# A minibinder at the strand edge of ferrous iron transport protein A

The surface covered by this minibinder centres on an exposed β-strand of ferrous iron transport protein A from Enterococcaceae. Nonpolar helix residues flank the strand on one side and neighbouring strands on the other, with charged side chains near both ends. The effects on binding described here, like the structures, are inferred by computation and have not been observed.

Target, possibly a single domain of the protein: MLTLESAKVNQTYIVEELHAEGDLKRHLTDLGMKKKAKVALIVLNRDSGIVSFSHSRVALDRSILRLISISEIEEDTENWQVLNDLKVGEMGRVIAIHGTGAIKRRLMDMGITRGTEIYIRKTAPLGDPIEINLRGYELTLRKSEAELVLVTPLNEEKEHEK

Starting binder: NNNPNRYTYAFFDEPGGYLIGSFVYDEDDPDSPSKEEQKKEFIKKLEEYVKKNPSKKSKADLMIKELQ

In silico complex, binder last:
Amino acid sequence: MLTLESAKVNQTYIVEELHAEGDLKRHLTDLGMKKKAKVALIVLNRDSGIVSFSHSRVALDRSILRLISISEIEEDTENWQVLNDLKVGEMGRVIAIHGTGAIKRRLMDMGITRGTEIYIRKTAPLGDPIEINLRGYELTLRKSEAELVLVTPLNEEKEHEK
Amino acid sequence: NNNPNRYTYAFFDEPGGYLIGSFVYDEDDPDSPSKEEQKKEFIKKLEEYVKKNPSKKSKADLMIKELQ
């Protein structure tokens, strides 16, 4: 069973189950750690790590990280996905960036910020790099960078006025 | 505040499961004076917690380092 303790740092996963109990479980759930939430381990040392999810960053002991079951992002059963999982010709809107200092600043300097619409123009034969268009100009991202950008597909249903 | 990069940092007492402190960080406006005061207050709460719980120093230091 894959858990946050075994996760690759700076990679986004899907929460499957939170096996913690009591008040800790309630607080993590209130912050947005629930089944199908996107989550990333952003820092890890010998005893603990920092977990990013739903715009929260929480330091947790490794013993708690072990209680958070995760899966790799295989299927888009929710409105949210990583930028790397969009197909050529699809578009998404940035909702978050899972990354640390330098990588996050570089993405923001390229114009990848919350609310930015990104179009996937093409990918290299091996899936890396990825050419995107945003705000009318073209950029090239590495797969490792695209995996840190969380988007929503722009084909969501419009709210109907009746 | 229209901030796509706002993050809530939270630190819990894991044996008890209750919140020791939290701090909202805005990567697009890091120089706000109230944010510096909130960050200092959060760090102070973590330091006070470590005095009572020395075994949690490594976790607290990890969070403090992440905030600078």

The binder's first strand pairs with the target through backbone hydrogen bonds from T8 and A10, while F12 lies against target L24, H27, L31 and V58. Its second helix covers the region around target I50 and A59. Binder K56 and K59 form salt bridges with target D61, and E66 forms one with target R57. Each candidate is made from, and compared with, the working design, meaning the best so far. All mutations are in the binder.

## G16E

G16E leaves predicted affinity essentially unchanged. The loop glycine only grazes target D23, and glutamate merely extends that glancing contact to L24. The position appears too peripheral for the new charge to matter, and the starting binder remains the working design.

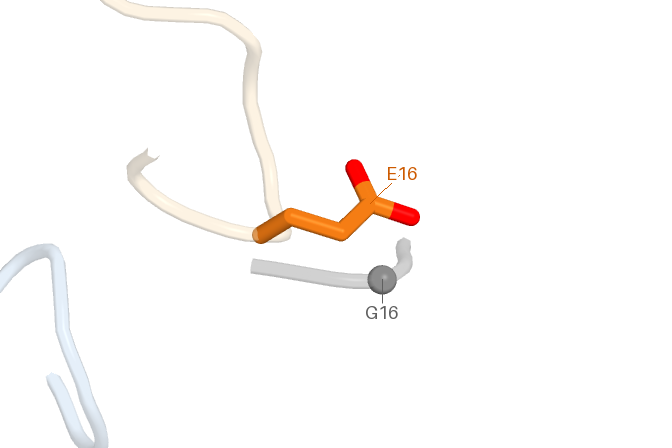
G16E, with no target residue near enough to draw; close-ups show old side chains in gray, new ones in orange and target residues in blue. These views use one predicted model apiece and draw its polar contacts as dashes; the text goes by what most predictions agree on, which may be fewer bonds.

## Y7F + F12K

Y7F + F12K is predicted to impair binding severely and is discarded. No reliable pose emerges. Y7 previously rested on target H55, and F12 on the largely nonpolar helix patch. Placing a charged lysine among leucines seems more disruptive than removing a hydroxyl, although the pair does not separate the two effects.

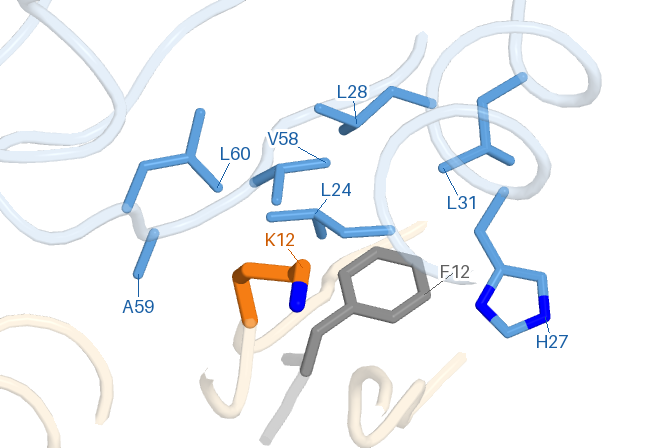
F12K, overlaid on the earlier pose, with target L24, H27, L28, L31 and V58.

## A10M + M63Y + E66Y

A10M + M63Y + E66Y is inferior by the score and is not kept. M10 preserves its backbone bond and adds packing against target L31, S56 and V58. Y63 trades target V58 for I50 and a backbone bond to R57, while Y66 gives up the R57 salt bridge and settles on target V43. The pose shifts, separating binder F12 from target L24 and binder K56 from target D61, which suggests that the added bulk fits poorly.

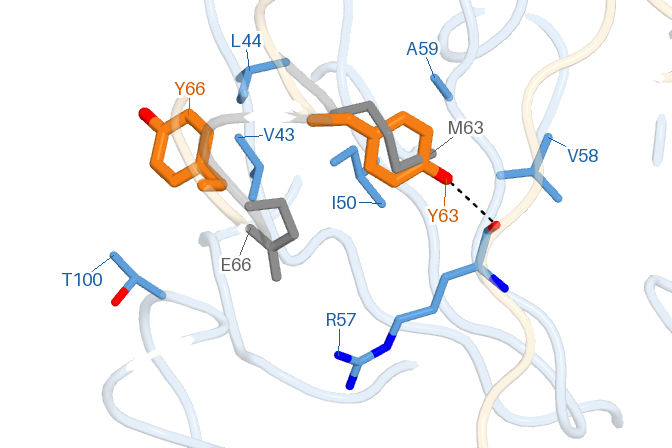
E66Y and M63Y near target V43, I50, R57 and A59, with the old binder overlaid on the new pose.

## Y7R

Predicted affinity increases with Y7R, which becomes the working design. The tyrosine lay against target H55, whereas the arginine lies along target R57, despite their like charges. Binder N3 gains a backbone hydrogen bond to H55 and M63 reaches target I50, but Y9 loses its hydrogen bond to R57. These mixed changes offer no clear explanation for the gain.

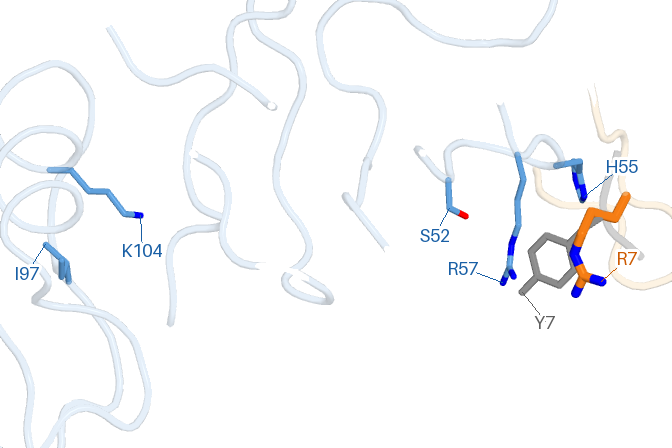
Y7R beside target S52, H55 and R57.

## E14G + L62S

E14G + L62S is predicted to be advantageous, and both mutations are carried forward. Glycine abandons the contacts of E14 with target L60, D61 and I64, but also removes a negative charge from beside D61. S62 replaces broad leucine packing with a hydrogen bond to target N45 while still touching I50.

Binder A10 now also pairs with the backbone of target A59, T8 meets target L31, and F12 reaches target L28. Less repulsion and smaller side chains may let the strand seat more fully, though neither mutation can be credited alone.

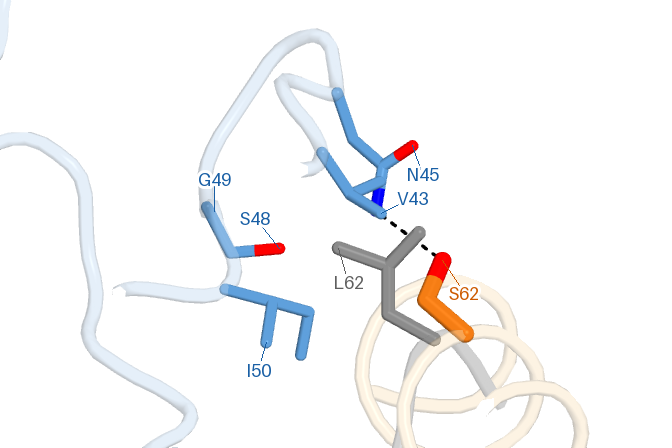
L62S with target V43, N45, S48, G49 and I50.

## R7F

R7F is predicted to be tolerated, without benefit, so arginine stays. In the working design R7 now only brushes target H55. Phenylalanine spreads across target H55, S56, R57, R135 and G136, while binder M63 loses target I50. The wider contact brings no net gain, and this tolerance points further toward F12K as the problem in the earlier pair.

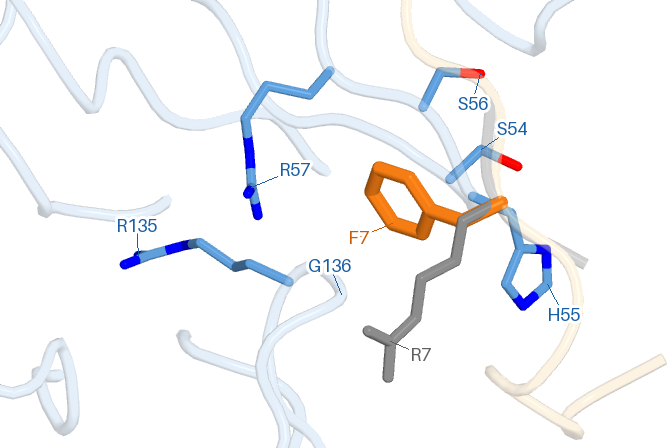
R7F near target H55, S56, R57, R135 and G136, with the old binder overlaid on the new pose.

## N2Q + Y9A + F11Q

N2Q + Y9A + F11Q is expected to hurt greatly and is dropped. The complex has no dependable pose. N2 had hydrogen-bonded to target S54, while Y9 and F11 covered target R57 and A59. Removing both aromatic rings plausibly weakens the interface or the binder's own fold.

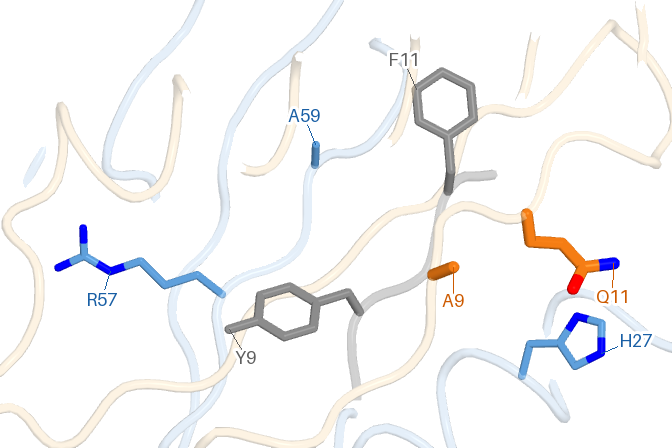
F11Q and Y9A with target H27, R57 and A59.

## R7L + F11W + E66D

Predicted affinity decreases sharply with R7L + F11W + E66D, and the working design stands. L7 touches target H55 and G136, and W11 still covers target A59. D66 retains the R57 salt bridge and adds a hydrogen bond to target Y137. Binder S62 loses target I50, but with most interactions preserved, the contacts do not account for so large a decline.

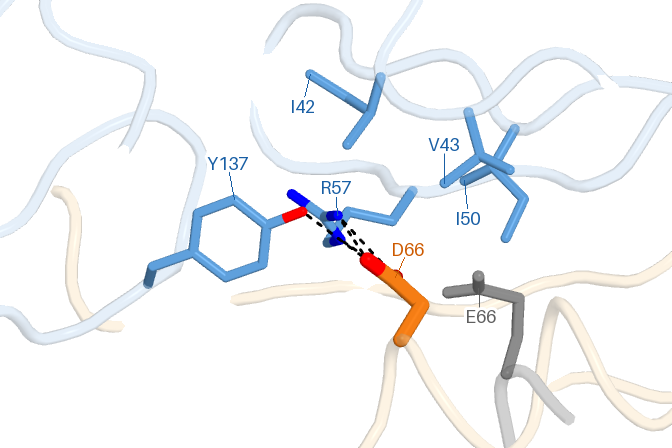
E66D among target I42, V43, I50, R57 and Y137.

## N3S + F11I

N3S + F11I scores about level with the working design and is not adopted. Residue 3 remains marginal, drifting from target H55 toward Y119 and R121. Isoleucine covers target A59 as phenylalanine did, although binder F12 loses target L28. An aromatic ring therefore seems dispensable at position 11, at least in this pairing.

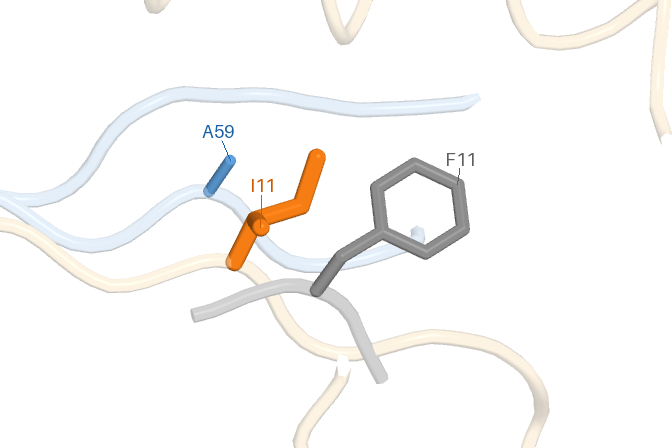
F11I against target A59.

## E66R

E66R is predicted to be highly damaging and is rejected. Glutamate lay against target I50 and paired with target R57. Arginine loses both interactions, turning toward target V43 and the backbone of I42. This single mutation suggests that a positive side chain is a poor partner for R57 here.

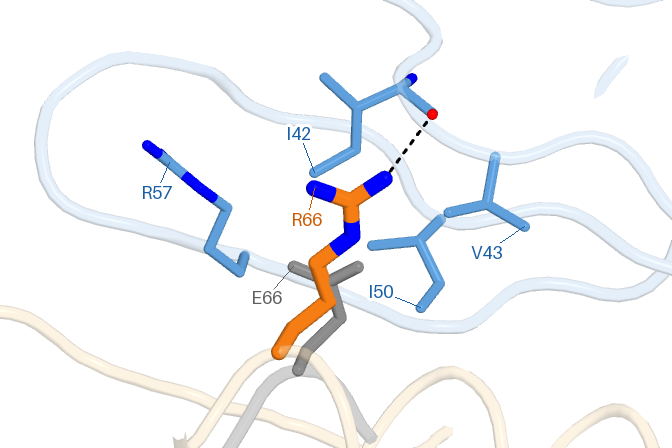
E66R with target I42, V43, I50 and R57.

## A10P

With A10P, predicted affinity decreases steeply, so alanine is retained. No convincing pose is found. A10 forms backbone hydrogen bonds with target R57 and A59 in the middle of the paired strand. Proline lacks an amide hydrogen and restricts backbone geometry, so it probably breaks that pairing.

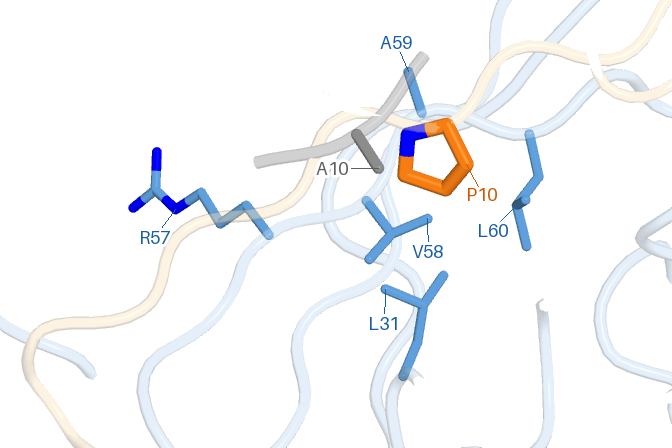
A10P beside target L31, R57, V58, A59 and L60.

## N2H + G16Y + G17V

N2H + G16Y + G17V is far inferior by the score and is set aside. H2 loses the asparagine's contacts with target S54 and H55. Y16 only skims the target, while V17 gains contact with target H27 as binder L19 loses it. Binder T8 and K59 also lose some packing. Replacing both glycines may strain the loop, but their contribution is not isolated.

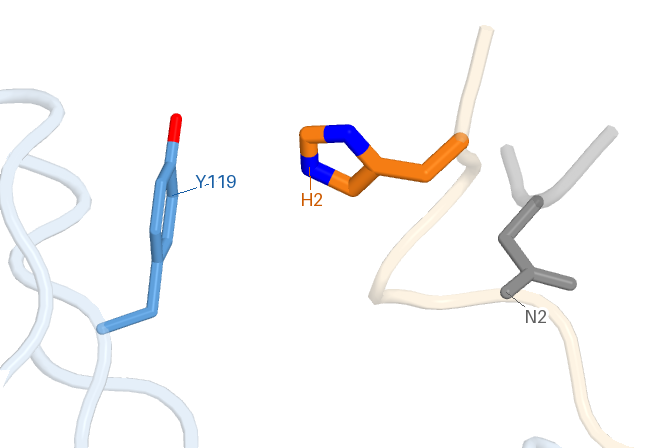
N2H and target Y119, with the old binder overlaid on the new pose.

## R6L + R7Q + K59R

R6L + R7Q + K59R is predicted to impair binding markedly, and none of these mutations is kept. Positions 6 and 7 stay at the fringe, near target H55. R59 keeps the salt bridge to target D61 and adds one to D47, but loses the lysine's packing on target A59 and L60. Binder K56 also loses its bridge to D61. The new ion pair may be poor compensation for these losses.

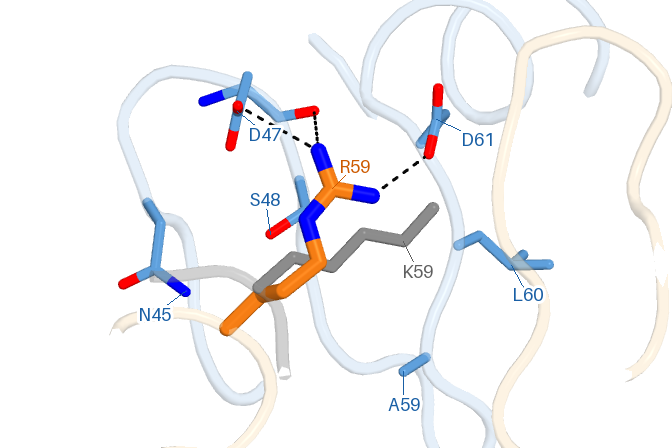
K59R with target D47, S48, A59, L60 and D61.

## F11V + K56E

F11V + K56E is expected to hurt, leaving the working design in place. Valine still touches target A59, but E56 turns a salt bridge with target D61 into a like-charge encounter. Repulsion is the more evident explanation, although the smaller side chain at position 11 may contribute.

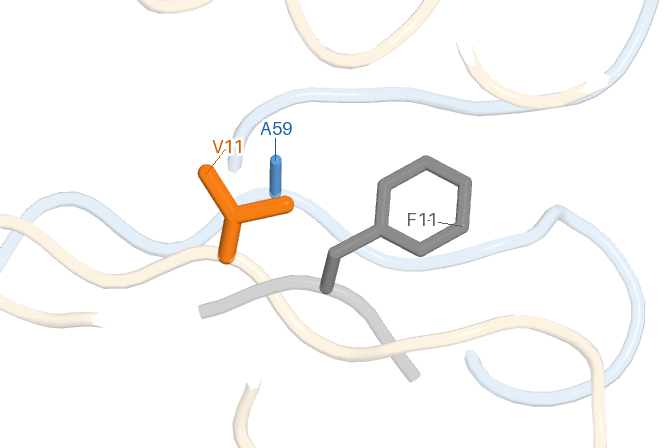
F11V against target A59.

## T8V + Y9F + G17Q

Predicted affinity decreases substantially with T8V + Y9F + G17Q, which is not carried forward. V8 keeps the backbone pairing and adds contact with target S56, and F9 still rests on target R57. Where glycine scarcely met the target, Q17 reaches L24 and I64 and hydrogen-bonds to D61. These apparently favorable contacts leave the result unexplained.

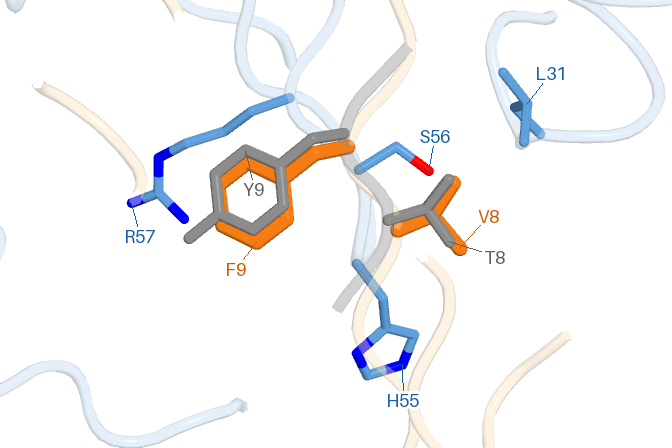
T8V and Y9F with target L31, H55, S56 and R57.

## S22E + Q38R + E66Q

S22E + Q38R + E66Q is predicted to improve binding and becomes the working design. Position 22, on the second strand, previously had no stable target contact and now hydrogen-bonds to target H27. Position 38 makes no lasting contact before or after. Q66 stays on target I50 and replaces the R57 salt bridge with a hydrogen bond and packing. A negative charge is thus not required there, although the gain cannot be assigned to any one mutation.

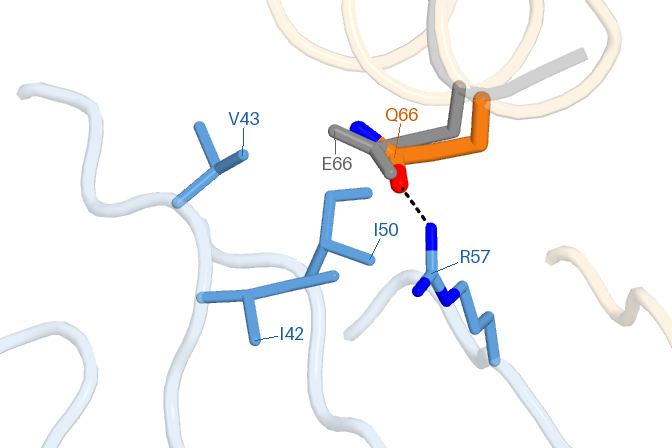
E66Q with target I42, V43, I50 and R57.

## The final design and the target's preferences

The best design combines Y7R, E14G, S22E, Q38R, L62S and E66Q. It is far superior to the starting binder by the score, and its interface is predicted with confidence.

Final binder: NNNPNRRTYAFFDGPGGYLIGEFVYDEDDPDSPSKEERKKEFIKKLEEYVKKNPSKKSKADSMIKQLQ

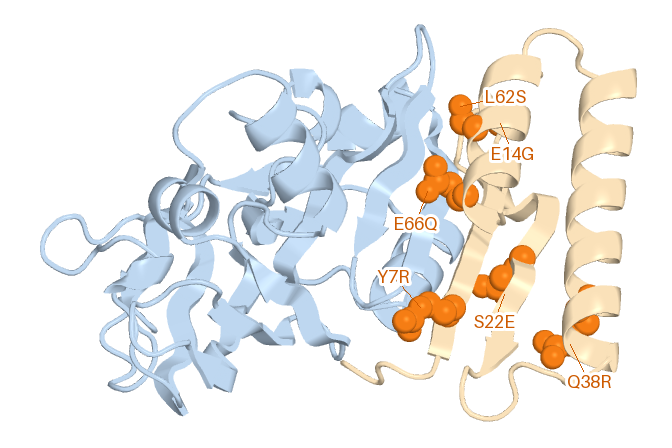
The final complex, with the target in pale blue, the binder in pale orange and side chains that differ from the start as orange spheres.

The predictions favor an unbroken binder strand, with T8, A10 and F12 pairing along the backbone of target H55, R57 and A59. Position 10 suits a small residue with a free amide hydrogen. Position 12 appears to need a large hydrophobic group against target L24, L28, V58 and L60. Y9 covers target R57, position 11 accepts phenylalanine or isoleucine over target A59, and position 7 tolerates arginine or phenylalanine.

Around this strand, the favored designs keep lysines at 56 and 59 facing target D61, and M63 against target I50, V58 and A59. They place serine at 62 beside target N45, and glutamine or glutamate at 66 beside target R57. Glycine at 14 and glutamate at 22 belong to favorable combinations, without individual proof.

The predictions argue most directly against proline at 10 and arginine at 66. Less directly, they disfavor charge at 12, acidic side chains near target D61, added bulk at 10, 63 and 66 together, and larger residues in place of G17.